Side-chain changes in a minibinder against a Paenibacillus glutathione S-transferase

A tyrosine in a loop of the Paenibacillus glutathione S-transferase was the most distinctive residue of the site considered here. In the starting design, a minibinder of 94 residues, two helices met around its ring. Nothing was assayed: all structures and all effects on binding were the predictions of a model.

Target sequence: MKILHITTQEKWKEAKDKGHYDHDSIASEGFIHCSSPEQVLKVANNLYQGQGNLLLLLIDEDKVNAKVIWEDLYNLNELYPHIYGVLNLEAVINTYDFKPLANGLFQLPAALKGE

Starting binder sequence: MKKLSPAEIVEKFYDLFDKVLKIEDDKEYKKELKRVAKEAKEAFKEIGKNPKYKKIVAKIGEGIYLAQALIDEADKIIKKIKEHLLELLELIKQ

Backbone model:
């Protein structure tokens, strides 16, 4: 199954240099926050509205070395995918520039529409 | 400068999240939530290193993320964050 993670171009560059993707959320919450294609715009528009220099990481869940759990920790009747550890880079099968429109809102890259 | 105990940190953020719930202006609500969320994430990082508190701190962290990511649900999520803060406080005072 394919899942998405919103990050910065800078963090992705650092990950490529280091050989793995780390995120502060692993230390604070125990996992990397991910989304389905159906969930990602809601997250992007609320959390990252108007921010530039973002990337979407397209992740093949089956290639992730760390444990991936779809869970609903706050009983909101919606499961979100969480990666419980650092993300190995071979699990990232594509990246997409993720720029907001002039109004600050995001749209899915054309390659992911219908996913 | 006064250093807060873990219990005082938890009580501080319980009160701060309670104040966020009382903000009526949407722009002020979002701004204050973002500020409180950033401070809470940093403050709970050290507390969460203790294995006794790790699971509940992680749950609080998810709530802080979700409150911002799902802003239309934020009131509901913040109320649950406050419940988890009380659970953490009980663990600390045992």

That tyrosine was the target's Tyr74, in a loop with Leu73, Asn75 and Leu76. The binder's third helix lay against this loop and also reached the target's Glu29, Phe31, His33 and Leu47. A binder loop then passed the target's Lys42 and Asn46, and the fourth helix returned along Tyr74. Each variant was made from the best design so far, called the parent sequence, and compared with it. All changes were in the binder.

The change p.Lys80Gln replaced a lysine of the fourth helix that packed against the target's Tyr74. It was predicted to improve binding and entered the parent sequence. Glutamine kept the packing and added a hydrogen bond to the backbone of Tyr74. Its neutral amide probably suited the exposed peptide groups of this loop better than a long, charged side chain did.

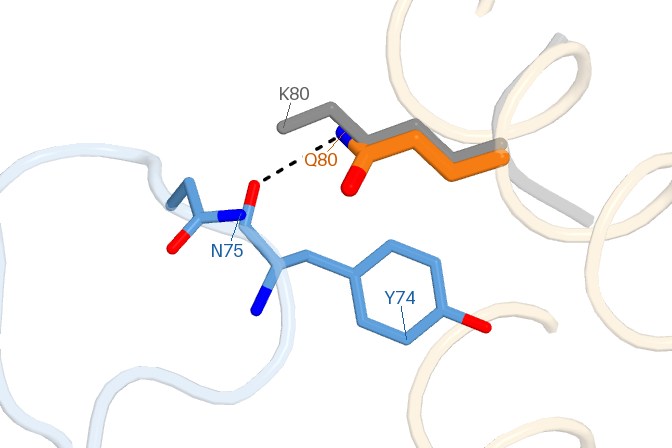
The change p.Lys80Gln beside the target's Tyr74 and Asn75, with the old side chain gray, the new one orange and target residues blue. Throughout, dashed lines are the polar contacts of just the one model drawn; the discussion ignores those that don't recur across predictions.

In the binder's loop, p.Glu73Gln altered a glutamate that had no steady contact with the target. Predicted affinity increased, and the change was carried forward. Gln73 packed against the target's Leu76, while the binder's Lys76 gained a hydrogen bond to the backbone of the target's Asn75. An amide is less costly to shield from water than a carboxylate, which may have let this stretch settle against the leucine.

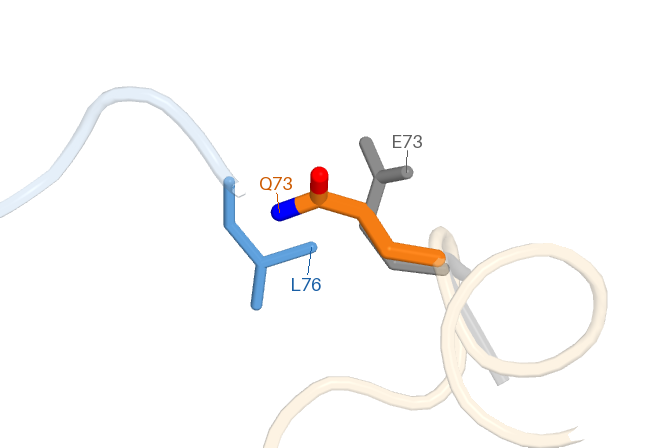
The change p.Glu73Gln, with the target's Leu76.

Ile81, in the binder's fourth helix, packed on the target's Tyr74 and was exchanged in p.Ile81Lys. Predicted affinity decreased sharply, so the parent sequence stood. The variant could not be placed on the target with confidence, leaving no new contacts to interpret. A plausible cause was the introduction of a charge where a branched hydrocarbon had supported the tyrosine ring.

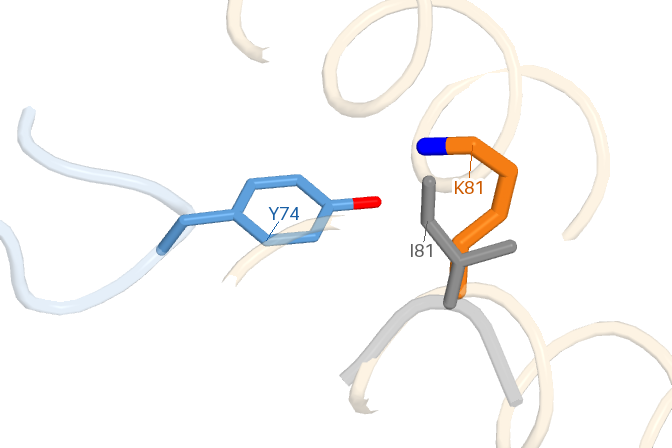
The change p.Ile81Lys, with the target's Tyr74.

The variant p.Gly61Asn added a side chain in the third helix, where glycine had only grazed the target's Glu29. This was predicted to improve binding, and it became the parent sequence. Asn61 packed against the target's Ser28 and Glu29 and formed a hydrogen bond to the Ser28 backbone. A short polar group apparently made use of empty space there. The gain came even though the binder's Glu62 now lay close to the like charge of Glu29.

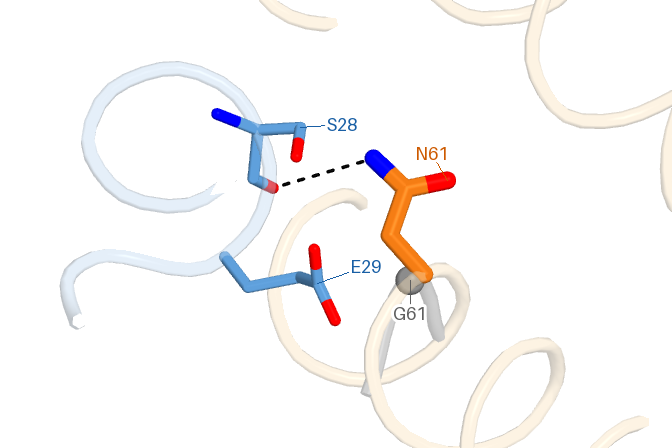
The change p.Gly61Asn, with the target's Ser28 and Glu29.

Another glycine of the third helix, in faint contact with the target's Tyr74, was replaced in p.Gly63Arg. The change was predicted to impair binding severely and was discarded. No reliable arrangement of the complex emerged. Glycine often marks a place where a helix approaches a neighbouring surface closely, and arginine may simply have had no room.

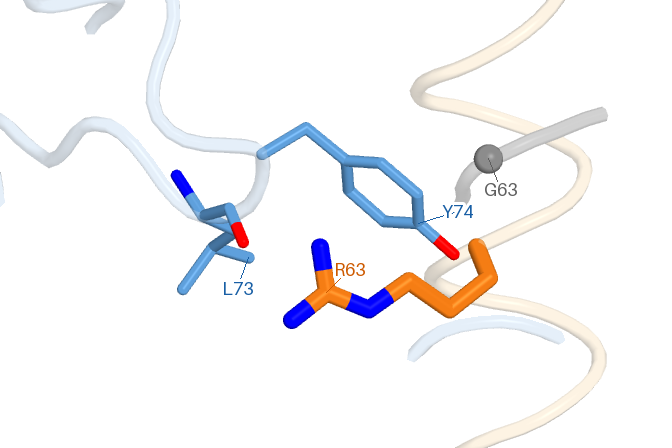
The change p.Gly63Arg laid onto the earlier design's pose, with the target's Leu73 and Tyr74.

In p.Tyr65Gln, glutamine replaced a third-helix tyrosine that rested on the target's His33 and Leu47. A large decrease in predicted affinity followed, and the tyrosine was kept. Gln65 touched Leu47 but not His33. The binder's Lys59 lost its packing on the target's Leu73 and Tyr74, and Asn61 lost its hydrogen bond to Ser28. The binder's Lys45 gained a salt bridge to the target's Asp24, and its Lys49 and Lys54 reached Ala27, but these did not compensate. The pattern suggested that the binder had shifted once the ring was gone.

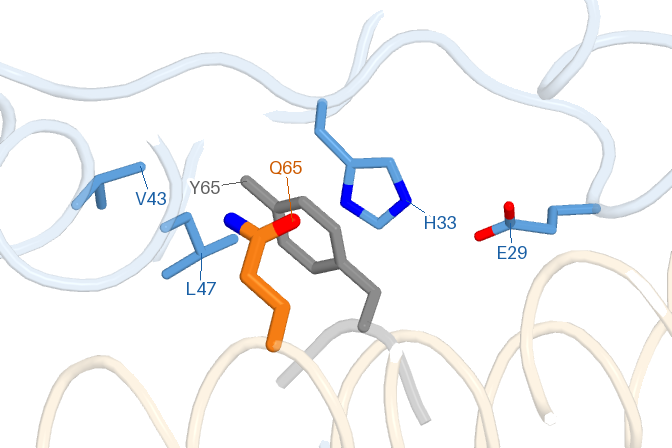
The change p.Tyr65Gln, with the target's Glu29, His33, Val43 and Leu47.

The binder's Gln80, which packed on the target's Tyr74 and bonded to its backbone, became methionine in p.Gln80Met. Predicted affinity decreased, and the parent sequence was retained. Methionine still packed on the tyrosine but lacked the hydrogen bond, and the binder's Lys59 lost touch with the target's Leu73. Lysine, glutamine and methionine had all packed here, so the bond made only by glutamine was the likely source of its advantage.

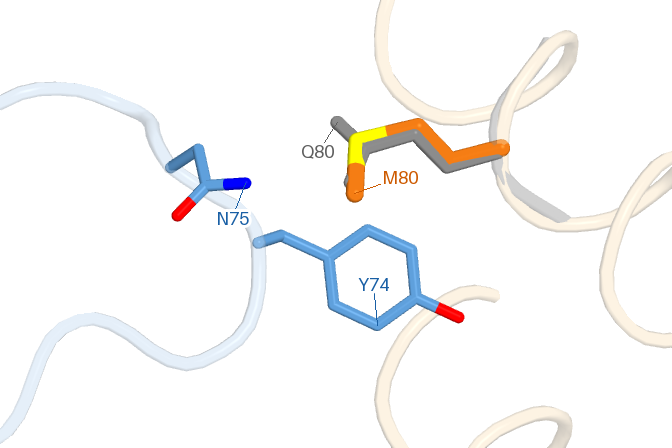
The change p.Gln80Met, with the target's Tyr74 and Asn75.

Further along the fourth helix, p.His84Trp enlarged a residue that also lay against the target's Tyr74. It was predicted to impair binding greatly and was not kept. Tryptophan still met the tyrosine, but the binder's Lys59 no longer packed on the target's Leu73 and Tyr74, nor Asn61 on Glu29. The larger ring system probably levered the third helix out of position.

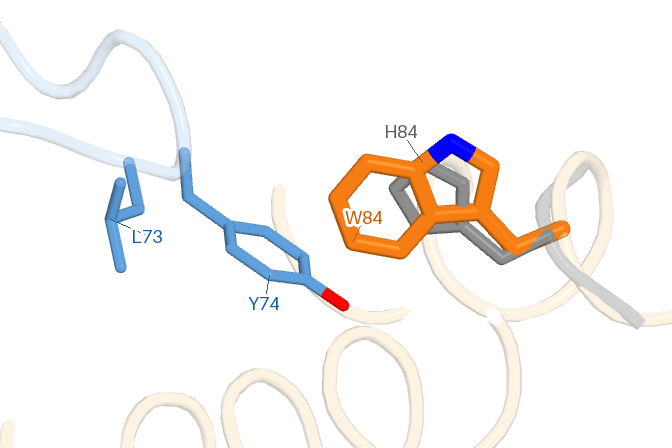
The change p.His84Trp, with the target's Leu73 and Tyr74.

The change p.Leu70Lys concerned a leucine in the binder's loop that, in the parent sequence, touched the target's Lys42 and Tyr80. Predicted affinity was essentially unchanged, and leucine remained. Lys70 packed on the target's Leu76 and Tyr80 and formed a salt bridge with Glu78. The binder's Asp72 also paired with the target's Lys42, and its Leu66 reached Leu76. These additions brought no net benefit, perhaps because charged pairs near solvent often do little more than repay the water they displace.

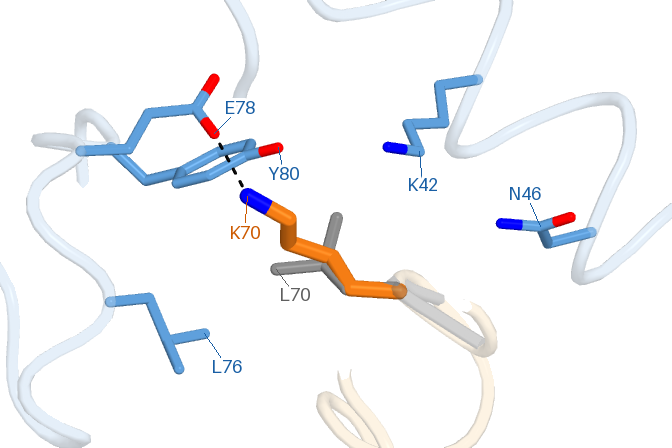
The change p.Leu70Lys, with the target's Lys42, Asn46, Leu76, Glu78 and Tyr80.

With p.Tyr65Met, a flexible hydrophobic chain took the place of the binder's ring on the target's His33 and Leu47. The variant was predicted to impair binding and was set aside. Methionine reached both residues, although the binder's Asn61 stopped packing on Ser28. Hydrophobic contact alone thus seemed insufficient, and the flat, rigid shape of tyrosine may have mattered.

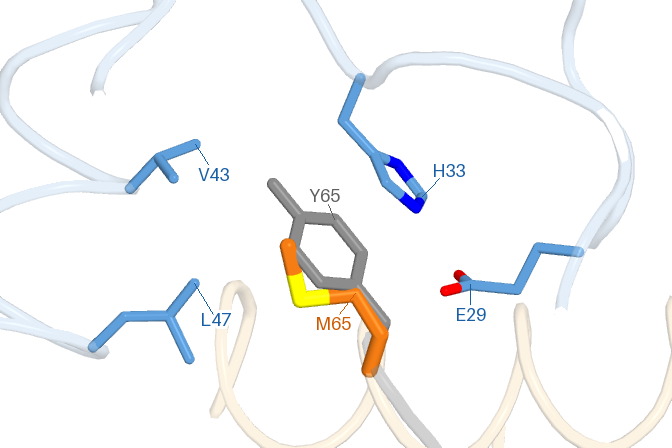
The change p.Tyr65Met, with the target's Glu29, His33, Val43 and Leu47.

Two changes in the fourth helix, p.Ile77Met and p.Ile81Pro, were made together. Both isoleucines packed on the target's Tyr74, and Ile77 also touched Leu76. Predicted affinity decreased steeply, and neither change was adopted. The model gave no dependable position for this binder. Proline lacks the backbone amide hydrogen that a helix needs, making it the likelier cause, but the effect of the methionine could not be separated.

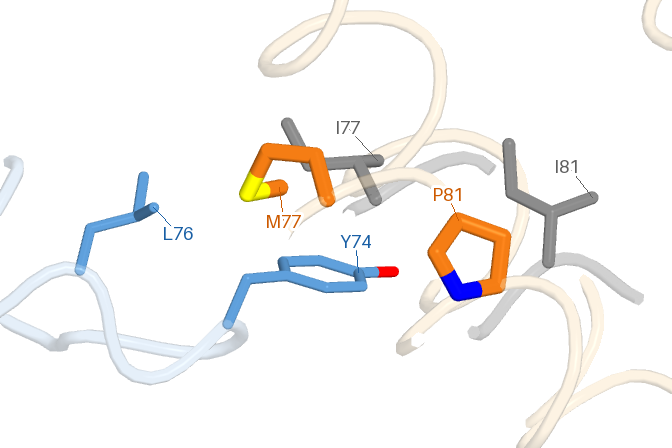
The changes p.Ile77Met and p.Ile81Pro, with the target's Tyr74 and Leu76.

The next variant combined p.Lys59Arg and p.Glu62His in the third helix. Lys59 packed on the target's Leu73 and Tyr74 and bonded to Tyr74 through its backbone. Glu62 packed on the target's Phe31, Leu73 and Tyr74 and formed a hydrogen bond with His33, but sat near the negative Glu29. The pair was predicted to improve binding, and both joined the parent sequence. Arg59 reproduced the lysine's contacts. His62 kept the glutamate's packing and gave up the His33 bond, but it touched Glu29 and bonded to it, while Asn61 ceased to pack there. Turning a repulsion into a hydrogen bond was a reasonable explanation, though neither change was tested alone.

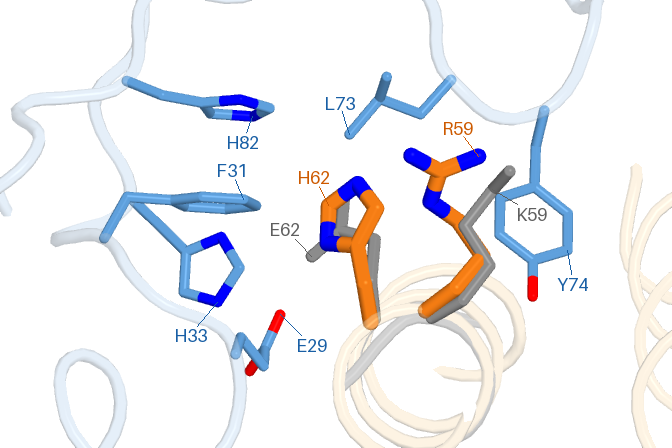
The changes p.Lys59Arg and p.Glu62His, with the target's Glu29, Phe31, His33, Leu73, Tyr74 and His82.

In p.Tyr65His, a smaller ring replaced the binder tyrosine lying on the target's His33 and Leu47. Predicted affinity stayed about level, and the parent sequence was left as it was. His65 packed on His33 without reaching Leu47, and the binder's Asn61 lost its packing on Ser28. Since histidine was tolerated where glutamine and methionine had not been, an aromatic ring against His33 appeared to be the important feature.

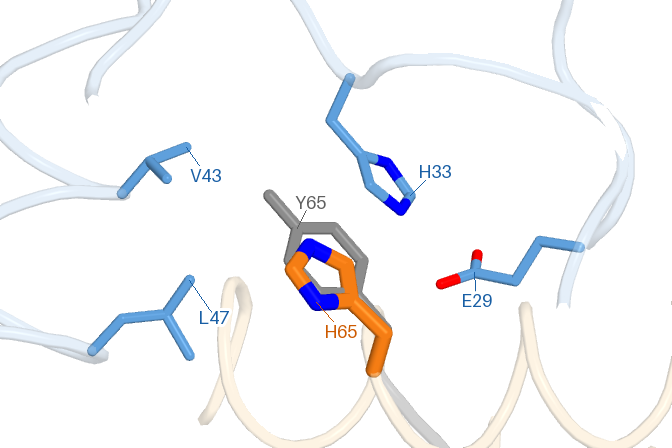
The change p.Tyr65His, with the target's Glu29, His33, Val43 and Leu47.

The changes p.Arg59Ala and p.Ile81Leu were then paired. The binder's Arg59 packed on the target's Leu73 and Tyr74 and made a backbone hydrogen bond to the latter, while Ile81 also packed on Tyr74. No appreciable effect on binding was predicted, and neither was carried forward. Ala59 lost the packing but kept the backbone bond, which needs no particular side chain, and Leu81 only brushed the tyrosine. Unless the two effects cancelled, the long side chain at 59 was dispensable and a similar hydrocarbon sufficed at 81.

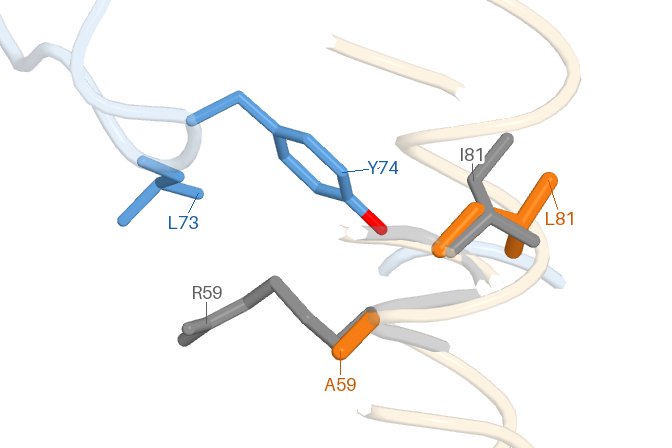
The changes p.Arg59Ala and p.Ile81Leu, with the target's Leu73 and Tyr74.

Another pair, p.Leu70Gln and p.Ile77Val, altered the loop leucine touching the target's Lys42 and Tyr80 and the fourth-helix isoleucine touching Tyr74 and Leu76. The variant matched the parent sequence in predicted affinity and did not replace it. Gln70 formed hydrogen bonds to Lys42 and Tyr80 and packed on Lys42 and Leu76, and the binder's Asp72 again made a salt bridge with Lys42. Val77 preserved the isoleucine's contacts. As with lysine at 70, polar contacts here seemed to be an even trade for leucine's packing.

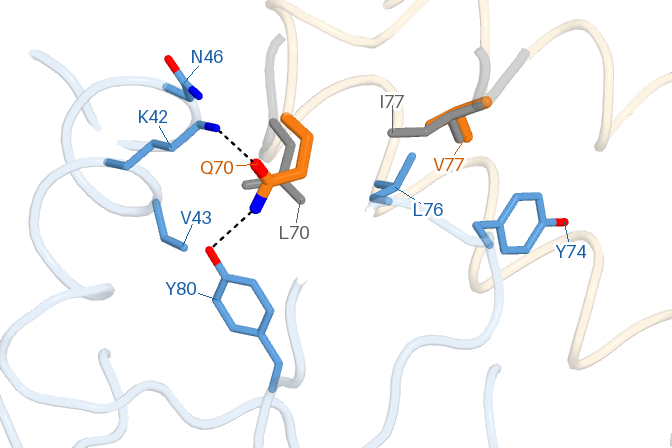
The changes p.Leu70Gln and p.Ile77Val, with the target's Lys42, Val43, Asn46, Tyr74, Leu76 and Tyr80.

The change p.Ile81Lys was made again in the newer parent sequence, where the isoleucine still packed on the target's Tyr74. It was predicted to impair binding heavily and was rejected. Once more the complex could not be modelled with confidence. The intervening gains in the third helix evidently did not offset a charge at this hydrophobic position.

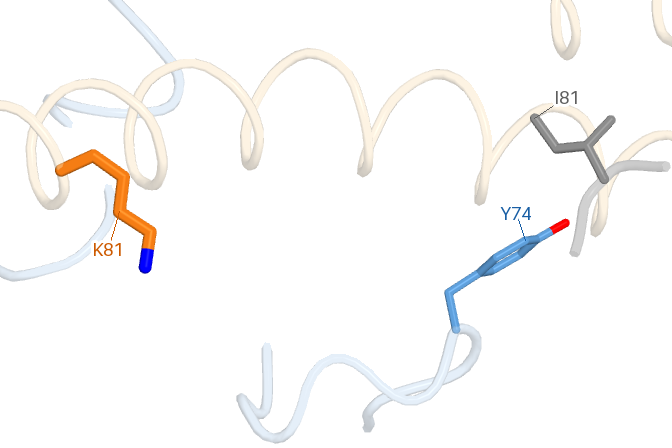
The change p.Ile81Lys laid onto the earlier design's pose, with the target's Tyr74.

Only a hydroxyl was removed by p.Tyr65Phe, from the binder ring that packed on the target's His33 and Leu47. Predicted affinity held steady, so tyrosine stayed. Phe65 kept both contacts, and the binder's Lys30 gained a hydrogen bond to the backbone of the target's Asn46 without evident benefit. The result supported the inference that the ring mattered and the hydroxyl did not.

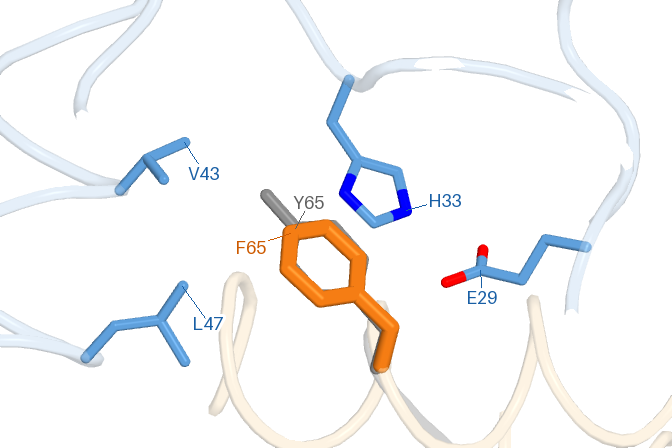
The change p.Tyr65Phe, with the target's Glu29, His33, Val43 and Leu47.

The changes p.Gly63Tyr and p.Ile71Ser replaced the third-helix glycine that skimmed the target's Tyr74 and a loop isoleucine that packed on Asn46. Together they caused a large decrease in predicted affinity and were dropped. Tyr63 packed on Tyr74, and Ser71 formed a hydrogen bond with Asn46. However, the binder's Arg59 lost its packing on Leu73 and its backbone bond to Tyr74, and His62 lost its bond to Glu29. Crowding at 63 would agree with the arginine result, although the serine may have shared the responsibility.

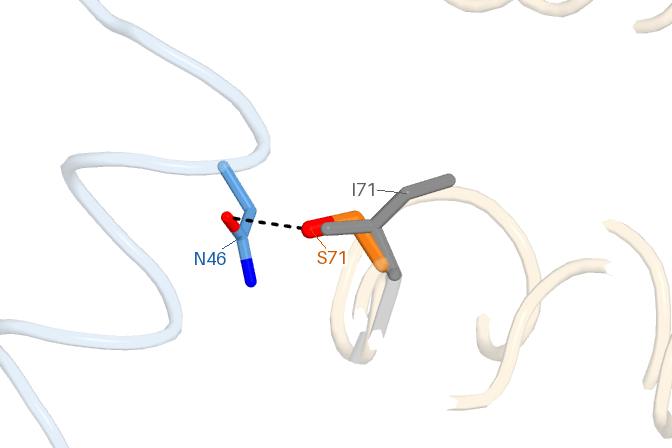
The change p.Ile71Ser, with the target's Asn46.

The best design overall was therefore the parent sequence carrying p.Lys59Arg, p.Gly61Asn, p.Glu62His, p.Glu73Gln and p.Lys80Gln. Its predicted affinity was far greater than that of the starting design, and its interface was modelled with confidence.

Final binder sequence: MKKLSPAEIVEKFYDLFDKVLKIEDDKEYKKELKRVAKEAKEAFKEIGKNPKYKKIVARINHGIYLAQALIDQADKIIKQIKEHLLELLELIKQ

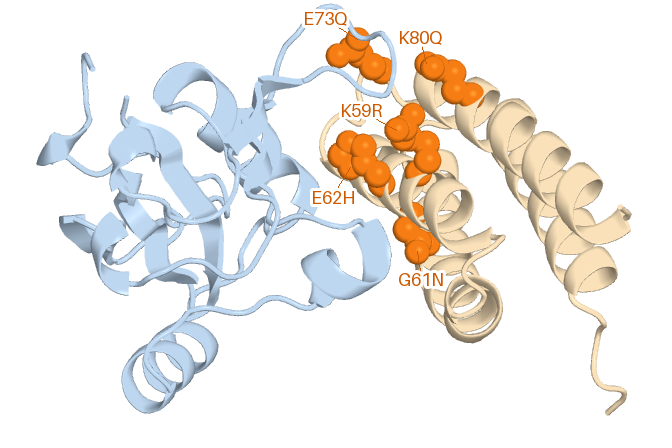
The whole final complex, with the target pale blue, the binder pale orange and the side chains that differ from the start as orange spheres.

The predictions favored a binder that enclosed the target's Tyr74, using hydrophobic side chains at binder positions 66, 77 and 81, histidine at 84 and the backbone of residue 59. They favored neutral amides around this core: Gln80 bonding to the Tyr74 backbone and Asn75, Gln73 against Leu76, and Asn61 bonding to the Ser28 backbone. Histidine at 62, introduced along with Arg59, appeared to suit the target's Glu29 better than an acid did. Position 65 called for an aromatic ring against His33, whereas 70, and probably the side chain at 59, allowed more freedom. The predictions weighed against lysine or a helix-breaking proline at 81, bulk in place of Gly63, tryptophan at 84, and the loss of either the ring at 65 or the amide at 80.